Researcher: The target is a DUF35 domain-containing protein from candidate division MSBL1.
Target sequence: MEGIKCRGCGRLYVPPMMTCISCGSNEFDRVEFEGRGDIVTYTVIHVPPREYKNEAPYTVAIIELEEGAKVTGRVKGDPEKLAIGKSVKLLSEGKYYLFKLITN
Starting antibody, heavy then light variable domain, each numbered sequentially from 1: VH: EVQLQESGPSLVKPSQTLSLTCSVTGDSDNLDEWNWIRKFPGNKLEYMGYIEPDGDTYYSPSLKSRISITRDTSKNQHYLQLNSVTSEDTATYYCASREYYRGVMKDYWGQGTTLTVSS VL: DIVMTQSHKFMSTSVGHRVSITCKASQDINDALAWYQQKPGQSPKLLIYWISNRYTGVPDRFTGSGSGTDFTLTISNVQSEDLADYFCQQLLSDNDTFGGGTKLEIK

The two are predicted to dock like this:
Amino acid sequence: MEGIKCRGCGRLYVPPMMTCISCGSNEFDRVEFEGRGDIVTYTVIHVPPREYKNEAPYTVAIIELEEGAKVTGRVKGDPEKLAIGKSVKLLSEGKYYLFKLITN
Amino acid sequence: EVQLQESGPSLVKPSQTLSLTCSVTGDSDNLDEWNWIRKFPGNKLEYMGYIEPDGDTYYSPSLKSRISITRDTSKNQHYLQLNSVTSEDTATYYCASREYYRGVMKDYWGQGTTLTVSS
Amino acid sequence: DIVMTQSHKFMSTSVGHRVSITCKASQDINDALAWYQQKPGQSPKLLIYWISNRYTGVPDRFTGSGSGTDFTLTISNVQSEDLADYFCQQLLSDNDTFGGGTKLEIK
């Protein structure tokens, strides 16, 4: 999973990020993230846009990666299994990040 | 190397319960799920369901009323039960497992076992 | 449930030719698509995952492409050992449904 690190302060982001919100630098180095993290918040989409048939329900979540960066993605599977603080790992990086719940 | 092998009867009578065992050998500590899949005589594959390391299960809606997937972690075995079978349950049954790491999928299949439902 | 449709149940080709096998999903599945090969008398084998990633040991003549709902497995320079059934599978839902399969015959 591709990440970026601010050269000015070392803060980590999931791209794109044009300007560091911490120090204002616009210079970043590439880094590699493990793709593991925890659910910070989530929403279940039950009613998709009217133009689209058959796509709900699905979960959109904000994941805090182990490295400290946050990312928005979807979580595979039954929305009823989700809770804030549950751990996830990355499955794929398509049009959106797809995560899977993991157990300890 | 992870290896899976199905075992169980090759013939079951209608209305009985089908019971199959999947035995797992090798370095299986990082497996994320164990799946059951079957292939019908018409060459169609059907996903049946899975079990996860914590015991959580999922069953396909078409089978949910009659399927059970369980595990014995001490034996490194997983089990399929399918109740009230009919001739439509005649198929080759596979167990399979998956591991995900940094967006890479590892995939392992047993050899399959053919089960016939017949009077 | 997400329905996966392979419109061609049978395809025929010759050694050295190029063939494309298609798969359509009933809804957008992002990149959550895999391709399997099943040779006679063998278990299914993963060829391609997340649309285009070749599984370990899969020759580079197998390529996957597509997006959203429309996906293609392309076999370049077809070999006699490519005689098999080919299945797509979606990996987005808990019910990881398969396509109906495409049997590739080699003349």
Every structure and every outcome here is computed by structure prediction; nothing is measured in the lab. I'll call the best design so far the template. Step one is heavy T57->V + heavy Y101->E + light L92->K. What do the old residues touch?

Modeller: Heavy T57, in CDR-H2, grazes target K81, and heavy Y101, in CDR-H3, lightly meets E34 and R36. Light L92, in CDR-L3, rests against L98. Together the swaps are expected to hurt, so the template stays. V57 still only grazes K81, and E101 finds no lasting partner. K92 gains a salt bridge with E55 and a hydrogen bond to Y96, but its positive charge also lies near R74, which may offset the gain. Nearby, light D94 loses its contacts with G77 and D78.

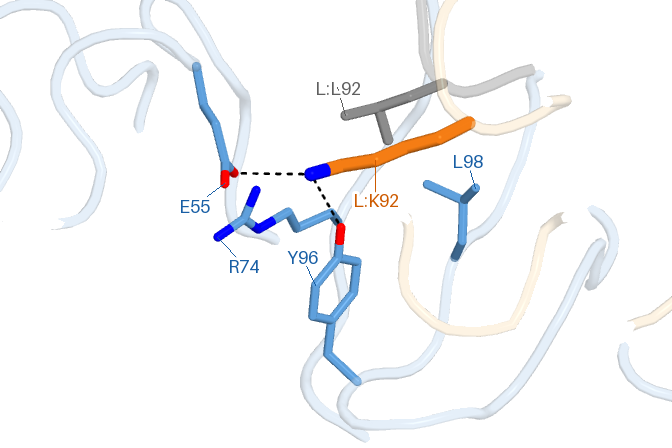
Light L92->K, with the old side chain gray, the new one orange, and target E55, R74, Y96 and L98 in blue. Throughout, dashed lines are the polar contacts of just the one model drawn; the discussion ignores those that don't recur across predictions.

Researcher: Next is a lone swap in CDR-L3, light L91->F. The leucine's backbone hydrogen-bonds to target K76. Does a larger, aromatic side chain work there?

Modeller: It is expected to hurt badly, and the template is unchanged. The model can't place the altered antibody reliably, so there are no new contacts to read. The phenylalanine ring may simply be too bulky for this spot, though that is a guess from size alone.

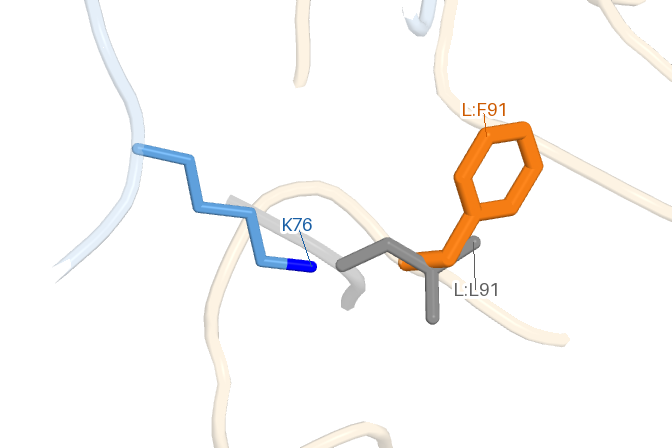
Light L91->F beside target K76.

Researcher: Then heavy P53->R + light D28->G + light D31->N + light L91->I. Heavy P53 only brushes T103. In CDR-L1, D28 forms a salt bridge with K95, while D31 hydrogen-bonds to S92 and to the backbone of G94. L91 still offers its backbone to K76.

Modeller: This combination is expected to hurt; the template stays. R53 now lies against N104, N31 keeps the S92 bond and reaches the backbone of E93, and I91 keeps the bond to K76. G28, however, has no charge to offer K95, which is a likely part of the cost. Four swaps arrive together, so the blame can't be divided.

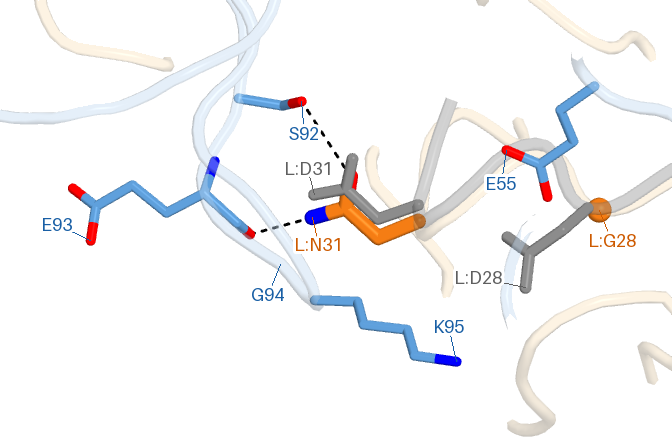
Light D31->N and light D28->G, with target E55, S92, E93, G94 and K95.

Researcher: Now heavy T57->L + heavy Y101->L + heavy G103->S + light D31->N. The three heavy positions make only light contact, with K81, with E34 and R36, and with L90 and L91. D31 is the one with firm bonds, to S92 and G94.

Modeller: No real change is expected, so the template is kept as it was. The backbone of L57 picks up a hydrogen bond to K81, and heavy D56 forms a salt bridge with the same lysine. L101 and S103 still touch the target lightly. N31 again bonds to S92 and the backbone of E93, perhaps because asparagine is close to aspartate in size and polarity.

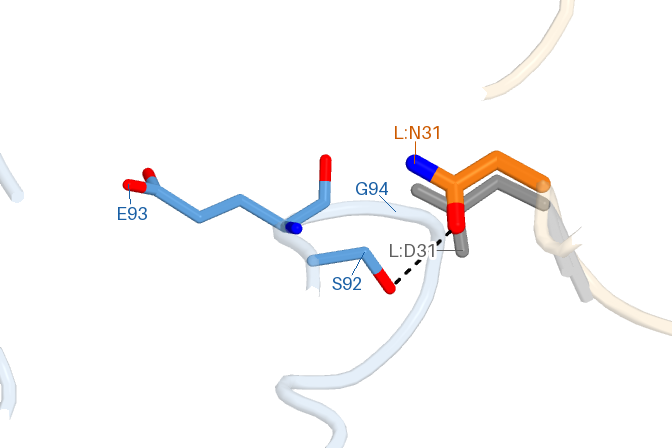
Light D31->N, with target S92, E93 and G94.

Researcher: Staying in CDR-L1, the step is light I29->F + light N30->Q + light D31->K. What is at stake?

Modeller: I29 has no lasting contact. N30 lies against G94, K95 and Y96 and hydrogen-bonds to the backbone of the last two, and D31 holds S92 and G94. Changing all three is expected to hurt badly, and the template stands. No reliable placement comes out, so no new contacts can be described. Each new side chain is larger than the old one, and the loop may not have room for them all.

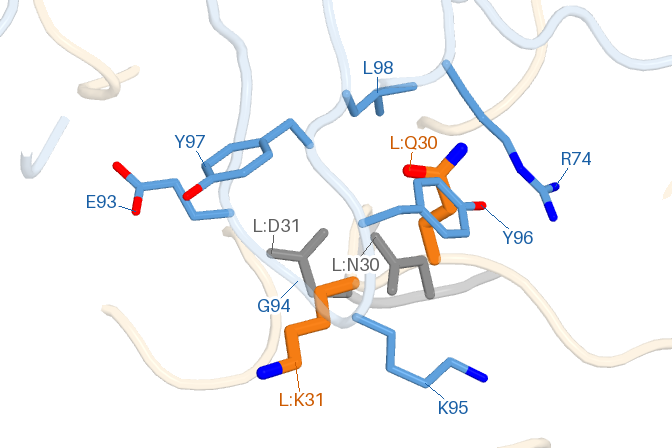
Light N30->Q and light D31->K laid onto the earlier design's pose, with target R74, E93, G94, K95, Y96, Y97 and L98.

Researcher: Heavy R102->N is a single swap in CDR-H3. The arginine forms a salt bridge with target E34. Can a shorter, uncharged residue replace it?

Modeller: Yes: it is expected to help, and N102 joins the template. The asparagine side chain hydrogen-bonds to the backbone of M1 and F33 and rests against M1 and E34. A small polar side chain probably suits this stretch of exposed backbone better than a long charged one. Since nothing else changes, the predicted gain belongs to this swap.

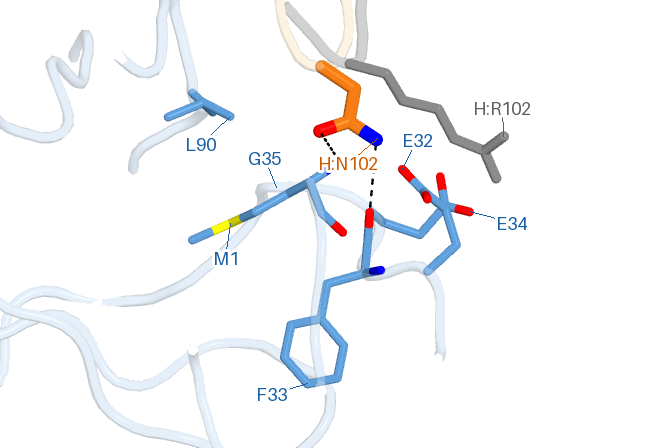
Heavy R102->N, with target M1, E32, F33, E34, G35 and L90.

Researcher: With N102 in place, what about light S93->T? The serine, in CDR-L3, just reaches K76.

Modeller: The outlook is flat, and the template keeps its serine. T93 grazes K76 just as S93 does. The two side chains are similar, differing by one methyl group, which probably explains why so little shifts.

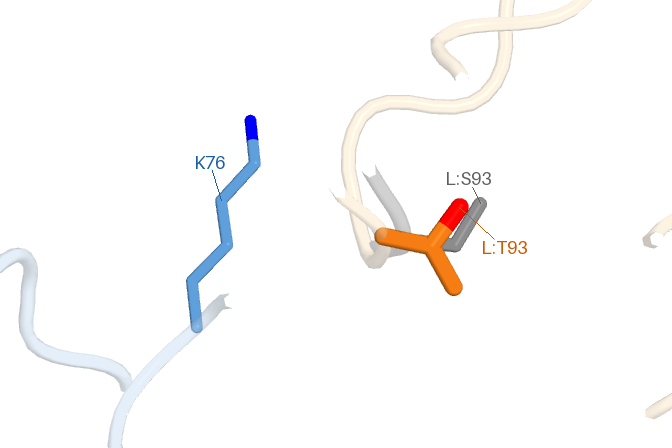
Light S93->T beside target K76.

Researcher: Next, heavy E52->T + light D31->K + light L92->Q. In the current template, E52 in CDR-H2 forms salt bridges with K81 and K100 and rests against T103. D31 bonds to S92 and G94, and L92 covers L98.

Modeller: Expect this to hurt badly; the template is unchanged. T52 loses all lasting contact. K31 lies against E93 and G94, while Q92 keeps L98 and adds a hydrogen bond to Y96. The likeliest cost is the loss of E52's negative charge between two lysines, but the light-chain swaps could contribute too.

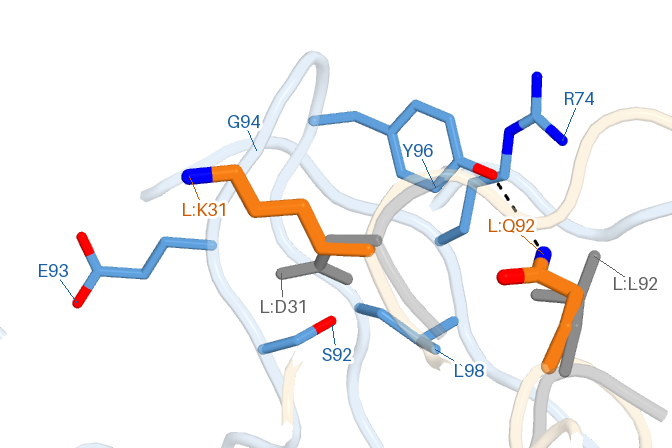
Light D31->K and light L92->Q, with target R74, S92, E93, G94, Y96 and L98.

Researcher: Now heavy Y100->F + light N30->D + light I51->A + light D96->Y. What do those four do in the template?

Modeller: Y100, in CDR-H3, hydrogen-bonds through its backbone to K89 and lies against L91 and K100. N30 holds G94, K95 and Y96, I51 touches nothing steadily, and D96 forms a salt bridge with K76. The set is expected to help, and all four swaps enter the template. F100 keeps every contact of the tyrosine. D30 keeps its packing but bonds only to the backbone of K95, and A51 remains idle. Y96 lies against K76 and hydrogen-bonds to it, while light D94 now supplies the salt bridge to that lysine. Having both an aromatic ring and a negative charge at K76 may be part of the gain, but no swap is tested alone.

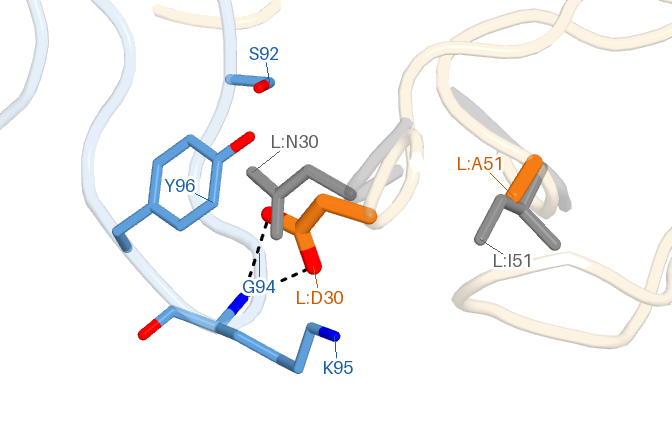
Light N30->D and light I51->A, with target S92, G94, K95 and Y96.

Researcher: On that template, try heavy L31->I + heavy D54->N + light D31->I. Heavy L31 brushes N104, heavy D54 sits against T103, and light D31 hydrogen-bonds to S92.

Modeller: This is expected to help, so the template takes on all three. Heavy I31 still just brushes N104. N54 stays against T103 and adds a hydrogen bond between the two backbones. Light I31 gives up the bond to S92 and lies against S92 and G94 instead, so greasy packing may make up for the lost polar contact. Heavy E52 loses its bridge to K81 but evidently can afford to in this combination.

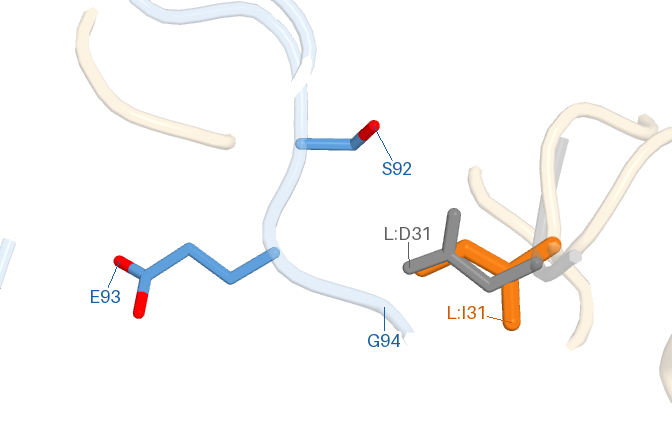
Light D31->I, with target S92, E93 and G94.

Researcher: Back to the heavy chain with N30->G + F100->I + G103->Y. N30 skims N104, F100 covers L91 and K100, and G103 lightly touches L90 and L91.

Modeller: The prediction is that this hurts, and the template stays. Y103 gains plenty: it lies against L90, S92 and E93, with hydrogen bonds to L91 and E93. I100 keeps L91 but loses K100, and G30 adds little. Meanwhile N102 loses its bond to F33 and its packing against M1 and E34. The large tyrosine's gains may come at the expense of that neighbour.

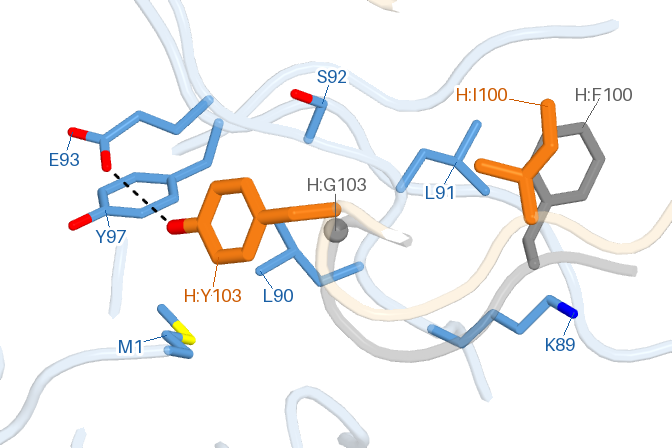
Heavy G103->Y and heavy F100->I, with target M1, K89, L90, L91, S92, E93 and Y97.

Researcher: What about heavy D29->N + heavy N54->L + heavy Y101->F + light L91->E? D29 skims N104, N54 bonds to T103 through the backbone, Y101 hydrogen-bonds to E34, and L91 grazes K76.

Modeller: It is expected to hurt badly; nothing is carried forward. L54 touches T103 and N104 but loses the backbone bond. F101 has no hydroxyl to keep the bond to E34, a plausible part of the loss. N29 makes no steady contact, yet E91 bonds to K76 through its backbone and heavy E33 forms a salt bridge with K100. The contacts alone don't account for so large a drop.

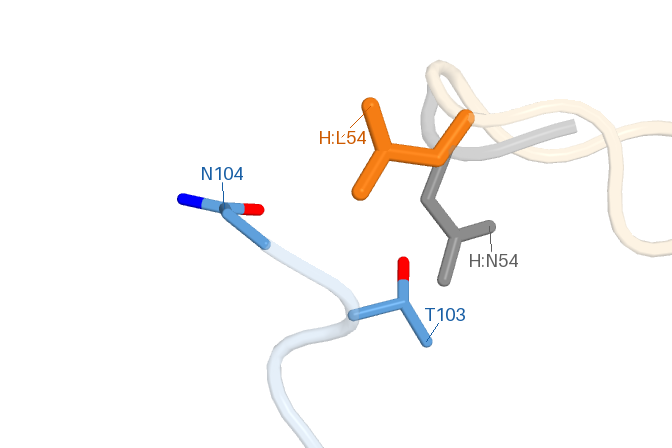
Heavy N54->L, with target T103 and N104.

Researcher: Then heavy P53->Q + heavy N102->R + light D30->Q + light L92->S. P53 rests against N104, N102 holds M1, F33 and E34, D30 holds G94, K95 and Y96, and L92 covers L98.

Modeller: A large loss is predicted, so the template stands. The model gives no trustworthy placement, and thus no new contacts. N102->R reverses a swap that is expected to help by itself, so it is a reasonable suspect, but the other three can't be cleared.

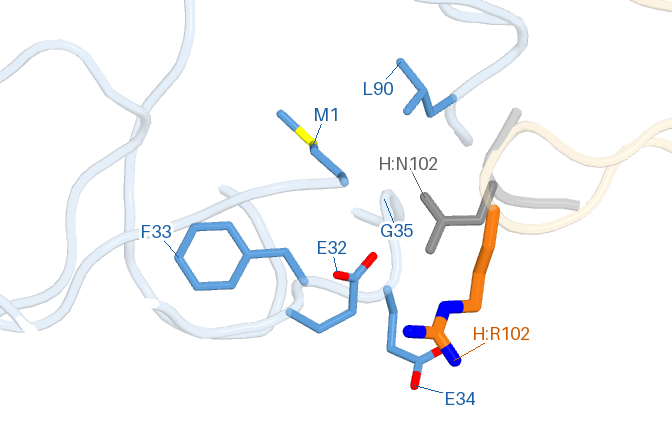
Heavy N102->R, with target M1, E32, F33, E34, G35 and L90.

Researcher: Next comes heavy E33->L + heavy Y101->I + light D28->S + light Y96->D. Which contacts are exposed to change?

Modeller: Heavy E33, in CDR-H1, grazes K76 and K100, and Y101 bonds to E34. Light D28 forms a salt bridge with K95 but also sits close to E55, a like charge. Light Y96 covers K76 and hydrogen-bonds to it. The combination is expected to hurt badly, and the template is kept. Again no placement can be trusted. Removing E33 and D28 takes negative charge away from a lysine-rich surface, which may matter even though D96 puts one back.

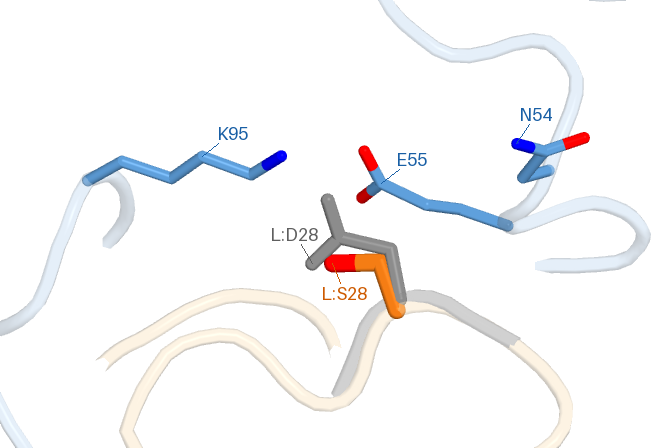
Light D28->S laid onto the earlier design's pose, with target N54, E55 and K95.

Researcher: And light S93->T again, now on this later template? S93 still only grazes K76.

Modeller: No meaningful difference is expected, so serine stays. T93 makes the same slight contact. Heavy E33 gains a salt bridge with K76, but the overall prediction doesn't move, and the contacts don't say why.

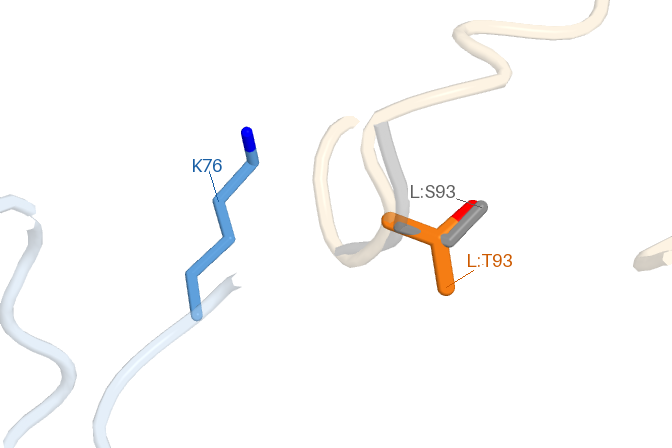
Light S93->T beside target K76.

Researcher: So which design stands at the end?

Modeller: The template set by heavy L31->I + heavy D54->N + light D31->I, which also carries the earlier accepted swaps. Its binding is predicted to be far better than the starting antibody's.
Final design: VH: EVQLQESGPSLVKPSQTLSLTCSVTGDSDNIDEWNWIRKFPGNKLEYMGYIEPNGDTYYSPSLKSRISITRDTSKNQHYLQLNSVTSEDTATYYCASREFYNGVMKDYWGQGTTLTVSS VL: DIVMTQSHKFMSTSVGHRVSITCKASQDIDIALAWYQQKPGQSPKLLIYWASNRYTGVPDRFTGSGSGTDFTLTISNVQSEDLADYFCQQLLSDNYTFGGGTKLEIK

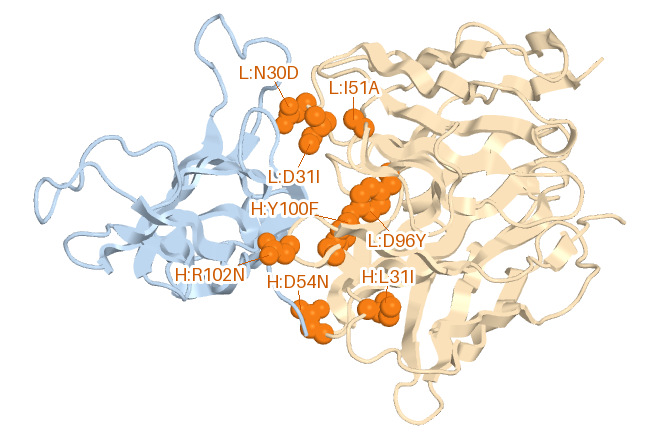
The whole final complex, target pale blue and antibody pale orange, with side chains that differ from the start shown as orange spheres.

Researcher: What does this target want from a binder?

Modeller: The predictions favor negative charge facing its lysines: heavy D32 toward K89, heavy E52 toward K100, heavy D56 toward K81, light D28 toward K95 and light D94 toward K76. Steps that remove E52 or D28 are expected to hurt, though always alongside other swaps. The clearest lesson is heavy 102, where small, polar asparagine suits the backbone of M1 and F33 better than arginine.

Aromatic side chains look right at heavy 100, against L91 and K100, and at light 96, against K76. Light W50, never varied, covers L91, S92 and L98. Light 92 favors leucine against L98: lysine, glutamine and serine all appear in steps expected to hurt. Light 30 accepts aspartate, and light 31 accepts isoleucine, in steps expected to help.

Avoid phenylalanine at light 91, which is expected to hurt badly on its own. Be wary of glutamine at light 30 and lysine at light 31, which appear only in combinations expected to hurt badly. Light 93 matters little between serine and threonine.